Side-chain swaps in a nanobody modelled against the CARD domain of mouse caspase-9

The starting design is a nanobody that sits against a largely helical face of its target, the CARD domain of mouse caspase-9, using all three CDR loops and part of its framework. Every structure and outcome here is computed, and none has been tested in the laboratory.

Target sequence: MDEADRQLLRRCRVRLVSELQVAELWDALLSRELFTRDMIEDIQQAGSGSRRDQARQLVTDLETRGRQALPLFISCLEDTGQGTLASLLQSG

Starting design: QVQLVESGGGLVQAGGSLRLSCAASGFTDEIYELAWYRQAPGKEREWVAAIFLGYGSTKYADSVKGRFTISRDNAKNTVYLQMNSLKPEDTAVYYCYVTSRRSYWGQGTQVTVSA

Backbone model:
Amino acid sequence: MDEADRQLLRRCRVRLVSELQVAELWDALLSRELFTRDMIEDIQQAGSGSRRDQARQLVTDLETRGRQALPLFISCLEDTGQGTLASLLQSG
Amino acid sequence: QVQLVESGGGLVQAGGSLRLSCAASGFTDEIYELAWYRQAPGKEREWVAAIFLGYGSTKYADSVKGRFTISRDNAKNTVYLQMNSLKPEDTAVYYCYVTSRRSYWGQGTQVTVSA
């Protein structure tokens, strides 16, 4: 992930952790090869396994997924009806 | 700058076919995904089909599997949606969606399927 995208993601972290509907994302993330199946399982088991812990881990791990990571994540948000969060990440 | 121009929409009877096109131009960054979405009146916009340019895989919504085919012209940044065996439920505005450095939406093209 390039530095501009990393900074944008970090600025939005609190709202993403608060609002992200992670349960809707797994198939979209796999379809775009943004994460492997093993990585998704690790995210799902993060911390207590709560939505908030999973969201926190997902946003952290997303920073490791190459320069296409943020654009493809935004696409996952559009695919899963989370367009408000997608717009947040594009308006920066 | 970046432009997405859809075409090929129209009125067709149930059981008929249409081919949608989306001409993508002005991209200076790598394209990661080419997709079609649709929105019927009074409904939320829904994903229809996509090409993911990493491994070249394609995916379809269950409601269109076996009837719709997404493709691209490798010499041009043009994505197509071949729609066969059309049903009244397919009536919607169809949007081209491209994922690059940013996300881009076309203006949409109307598809109307009459009984």
């Amino acid at each position: 992930m390039d530095e501009a995208d990393r900074q944008l993601l970090r600025r939005c972290r609190v709202r993403l952790v608060s609002e992200l509907q992670v349960a809707e994302l797994w198939d979209a993330l796999l379809s775009r090869e943004l994460f492997t199946r093993d990585m998704i399982e690790d995210i799902q088991q993060a911390g207590s396994g709560s939505r908030r812990d999973q969201a926190r881990q997902l946003v952290t791990d997303l920073e490791t997924r190459g320069r296409q990571a943020l654009p493809l994540f935004i696409s996952c948000l559009e695919d899963t009806g989370q367009g408000t969060l997608a717009s947040l990440l594009q308006s920066g | 700058q970046v432009q997405l121009v859809e075409s090929g929409g129209g009125l067709v009877q149930a059981g008929g076919s249409l081919r949608l096109s989306c001409a993508a131009s002005g991209f200076t960054d790598e394209i990661y995904e080419l997709a079609w979405y649709r929105q019927a009146p009074g409904k939320e916009r829904e994903w229809v089909a996509a090409i993911f340019l990493g491994y070249g895989s394609t995916k379809y919504a269950d409601s269109v599997k076996g009837r719709f085919t997404i493709s691209r012209d490798n010499a041009k940044n043009t994505v197509y949606l071949q729609m066969n065996s059309l049903k009244p439920e397919d009536t919607a505005v169809y949007y081209c969606y491209v994922t690059s450095r940013r996300s881009y939406w076309g203006q949409g093209t109307q598809v109307t399927v009459s009984a």

Residues are numbered sequentially along each chain, not by an antibody scheme. In CDR1, Y32 rests on the target's Q68, P71 and L72, while E33 forms a salt bridge with target R32 and a hydrogen bond to S75. In CDR2, F52 lies against target S31 and R32, and Y55 against target E33. CDR3 places Y97 on the target's S75 and E78 and T99 on P71 and L72, and R101 pairs with target D2 and D5. Framework residues Y37, W47 and W105 cover the target's E78 and D79.

The first step is S103T in CDR3, and the modelled interface improves. Serine offers only a backbone hydrogen bond to target Q90. Threonine still bonds to Q90 and also packs against P71 and I74, probably because its extra methyl group suits these nonpolar side chains. The swap is carried forward.

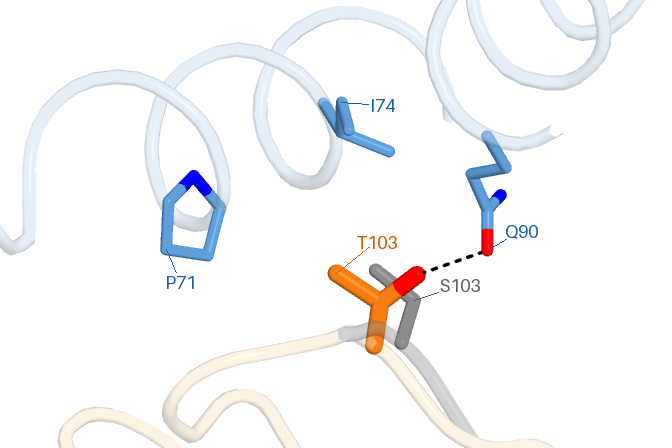
S103T beside target P71, I74 and Q90, with the old side chain in gray, the new one in orange and target residues in blue. Here and below, any dashes link polar atoms that lie close in one sampled model; the discussion ignores those that don't recur across predictions.

Y97N, also in CDR3, ranks far lower than the running best. Tyrosine lies across target S75 and E78, whereas with asparagine no reliable binding arrangement is predicted. The small amide may be unable to replace the ring's broad surface.

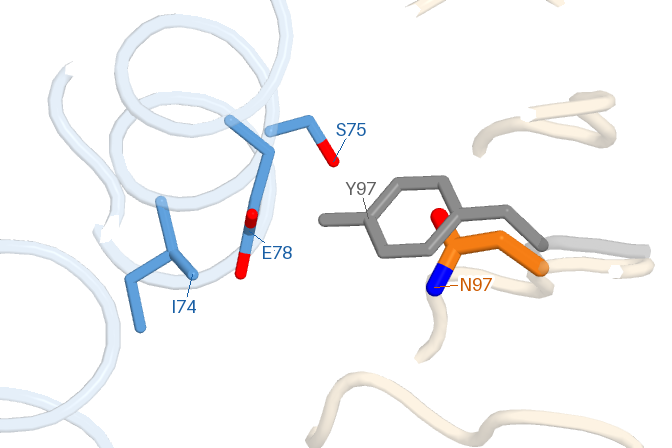
Y97N with target I74, S75 and E78.

With Y32F in CDR1, the modelled interface deteriorates. Tyrosine touches target Q68 and L72, but phenylalanine retains only Q68. The missing hydroxyl may help seat the ring, although it makes no identified hydrogen bond to the target.

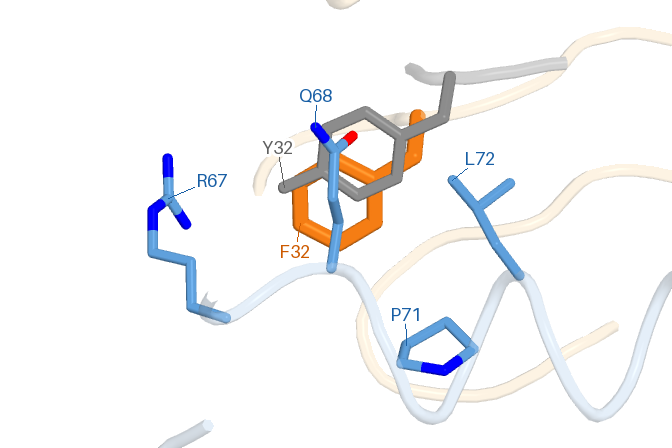
Y32F with target R67, Q68, P71 and L72.

T103V ranks higher and becomes the running best. Valine gives up threonine's hydrogen bond to target Q90 and packs against P71, I74 and Q90. The two side chains have nearly the same shape, so this site appears to favor nonpolar contact over a hydroxyl.

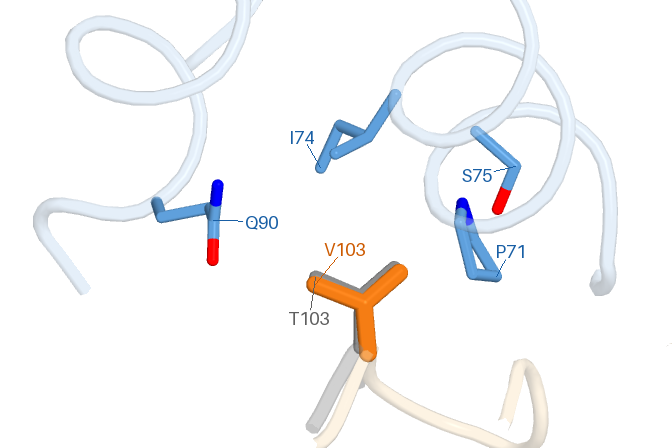
T103V with target P71, I74, S75 and Q90.

The neighboring swap R102A makes the modelled interface deteriorate sharply. Arginine only grazes target P71, and alanine instead touches Q90. Binder E33 gains a hydrogen bond to target S75, and binder R101 is no longer close to the like-charged target R67. These seemingly helpful changes do not explain the decline.

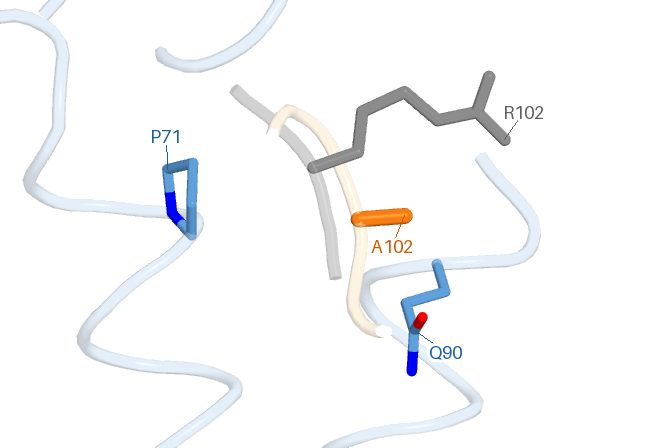
R102A with target P71 and Q90.

In CDR2, Y55K improves the modelled interface and is kept. In the running best, tyrosine both touches and hydrogen-bonds to target E33, and lysine retains only the packing. A positive charge near this glutamate is a plausible advantage, though no salt bridge appears.

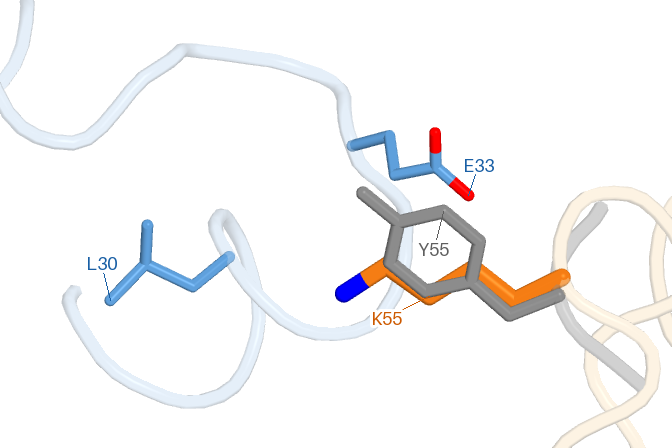
Y55K with target L30 and E33.

F52H, in the same loop, ranks much lower. Phenylalanine lies against target S31 and R32, but histidine makes no consistent contact, and binder Y37 loses its hydrogen bond to the backbone of target D79. A smaller, more polar ring is probably a poorer partner for this surface.

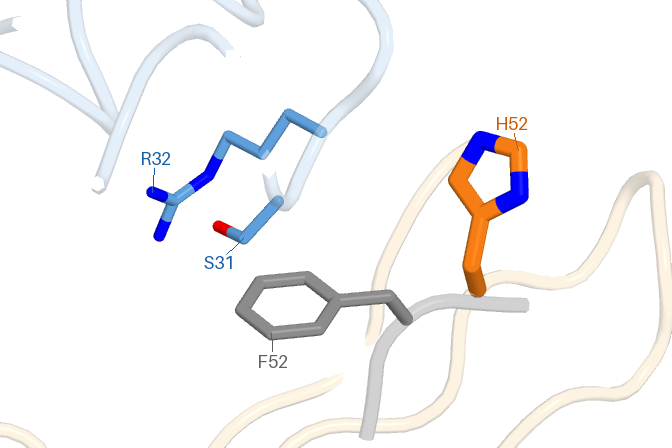
F52H with target S31 and R32.

The modelled interface deteriorates greatly with Y97G. Tyrosine here packs on target S75 and E78 and hydrogen-bonds to S75, while glycine has no lasting contact. Binder D29 also loses its salt bridge to target R67, and T99 its bond to S75. New hydrogen bonds from binder E33 to S75 and from the V103 backbone to Q90 apparently cannot make up for the missing ring.

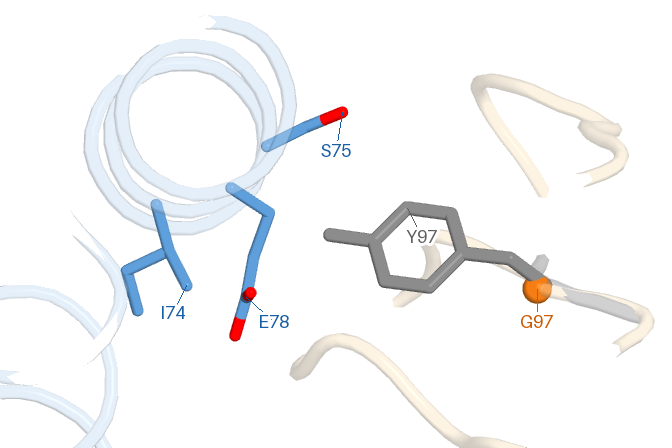
Y97G with target I74, S75 and E78.

V103R falls far lower in the ranking. Valine's fit against target P71, I74 and Q90 gives way to a complex that cannot be placed with confidence. A long, charged side chain seems ill suited to a spot that accommodates compact, branched ones.

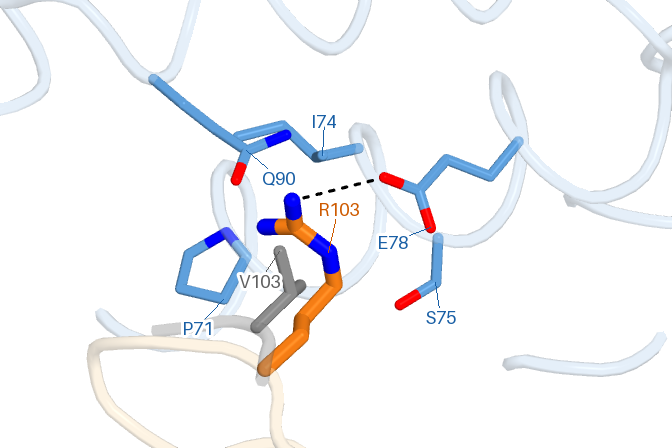
V103R with target P71, I74, S75, E78 and Q90.

After F52Y, the modelled interface deteriorates markedly. The ring still meets target S31 and R32, but the D29 salt bridge to target R67 disappears, as do the hydrogen bonds from Y97 and T99 to target S75, which bonds to binder E33 instead. The added hydroxyl may shift how the whole nanobody sits.

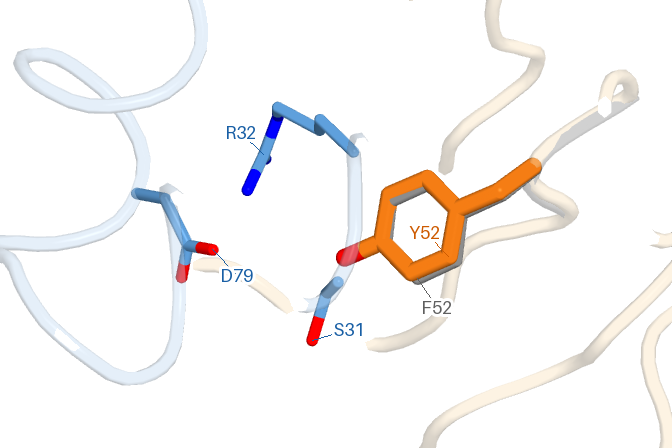
F52Y with target S31, R32 and D79.

Y97R ranks well below the running best, a large drop. Arginine still touches target S75 and forms a salt bridge with D79, but it loses tyrosine's hydrogen bond and E78 contact and brings its charge close to target R32. Despite new hydrogen bonds elsewhere, the framework loosens: Y37 leaves E78 and bonds to D79 without its former backbone link, and W47 leaves D79. Charge pairing seems a poor substitute for the ring's packing.

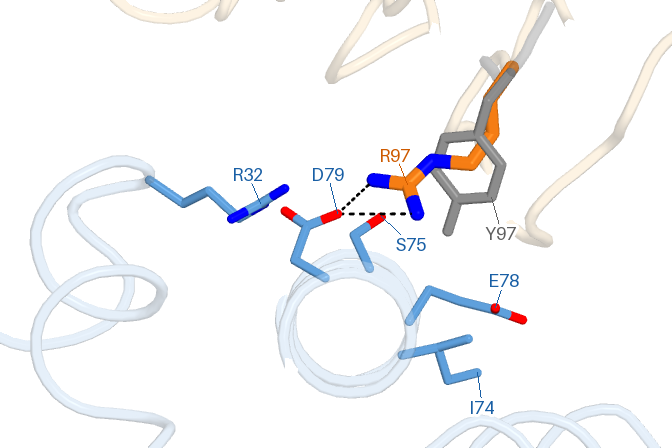
Y97R with target R32, I74, S75, E78 and D79.

Shortening a CDR1 side chain with E33D causes the modelled interface to deteriorate severely. The binder's glutamate forms a salt bridge with target R32, whereas the aspartate variant has no dependable predicted placement. Since the charge is unchanged, reach is the likely issue.

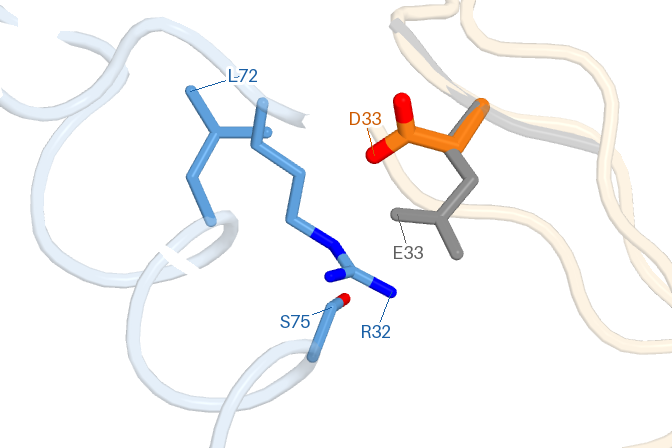
E33D, laid onto the earlier design's pose, with target R32, L72 and S75.

F52S ranks far lower. Serine does not stay in touch with the target where phenylalanine covers S31 and R32, presumably because it is too small to span the gap.

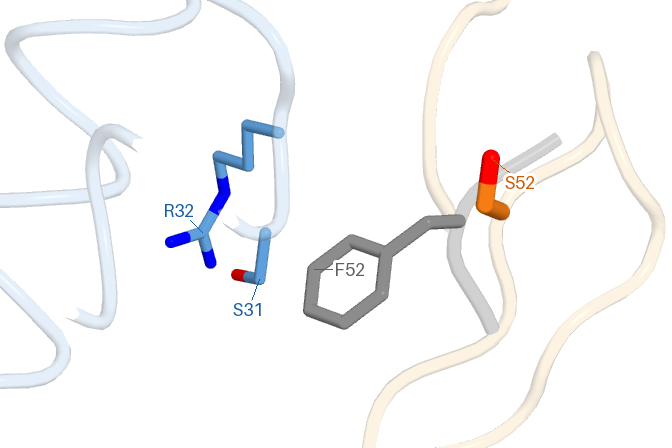
F52S with target S31 and R32.

D29E in CDR1 leaves the ranking essentially unchanged, and the running best stands. Aspartate forms a salt bridge with target R67, which glutamate merely brushes. That pairing therefore seems to contribute little.

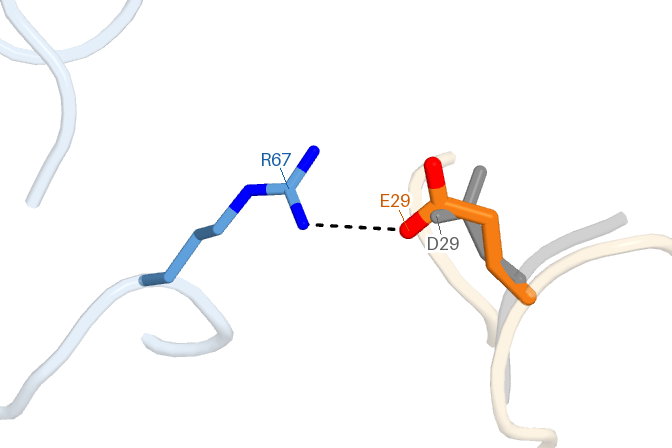
D29E with target R67.

With F52M, the modelled interface deteriorates steeply. Methionine keeps phenylalanine's contact with target R32 but loses S31. Nonpolar character alone appears insufficient without the flat, rigid ring.

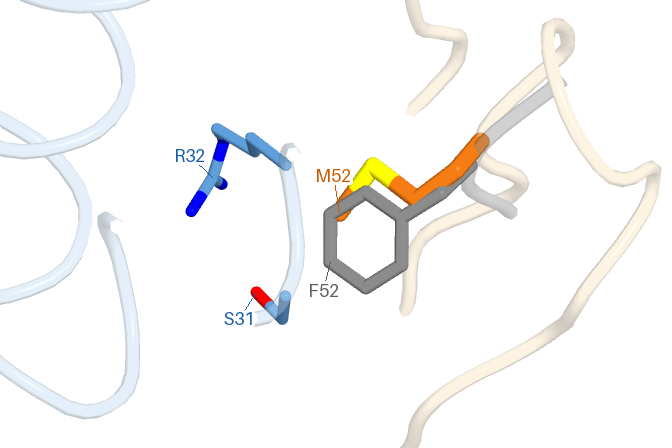
F52M with target S31 and R32.

R102K ranks about level with the running best and is not adopted. Like arginine, lysine hardly meets target P71, and the D29 salt bridge to target R67 lapses at no evident cost. Set beside the alanine result, this suggests that length or positive charge matters here, perhaps by shaping CDR3.

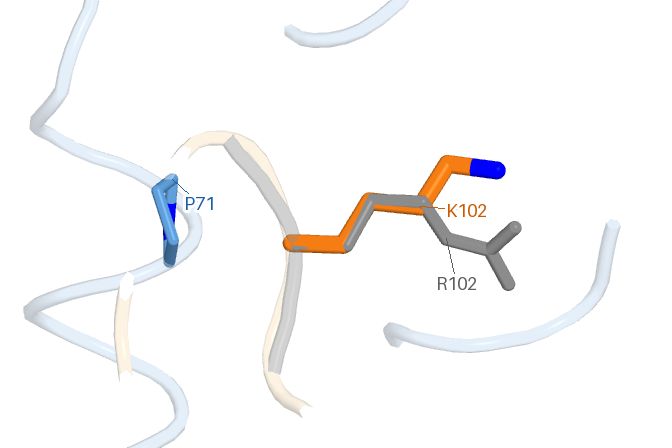
R102K with target P71.

The best design overall is Y55K/S103V, with position 103 reached by way of threonine. It ranks far higher than the start, and its interface is predicted with confidence.

Final design: QVQLVESGGGLVQAGGSLRLSCAASGFTDEIYELAWYRQAPGKEREWVAAIFLGKGSTKYADSVKGRFTISRDNAKNTVYLQMNSLKPEDTAVYYCYVTSRRVYWGQGTQVTVSA

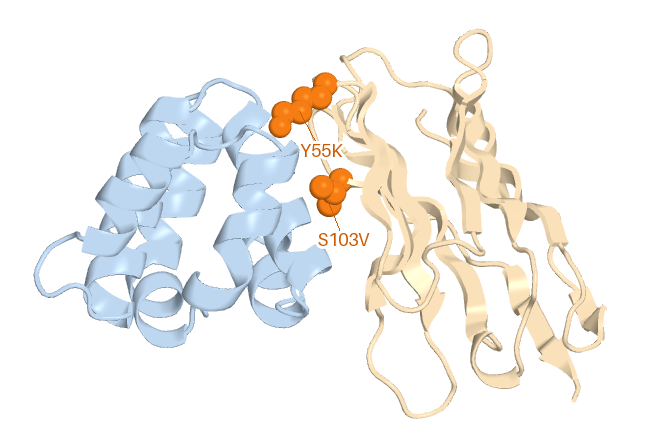
The final complex, with the target in pale blue, the binder in pale orange and the side chains that differ from the start as orange spheres.

The predictions favor a binder that keeps F52 against target S31 and R32, Y97 across target S75 and E78, and a full-length glutamate at 33 to reach target R32. They prefer a compact nonpolar side chain at 103, facing target P71 and I74, lysine over tyrosine at 55, beside target E33, and tyrosine over phenylalanine at 32. Position 102 accepts arginine or lysine, and position 29 either acid. The framework contacts and those of T99 and R101 persist, but these residues are never swapped, so their importance is untested. The changes predicted to be most costly are replacing the rings at 52 or 97, even with tyrosine at 52, shortening the acid at 33, cutting 102 back to alanine and placing arginine at 103.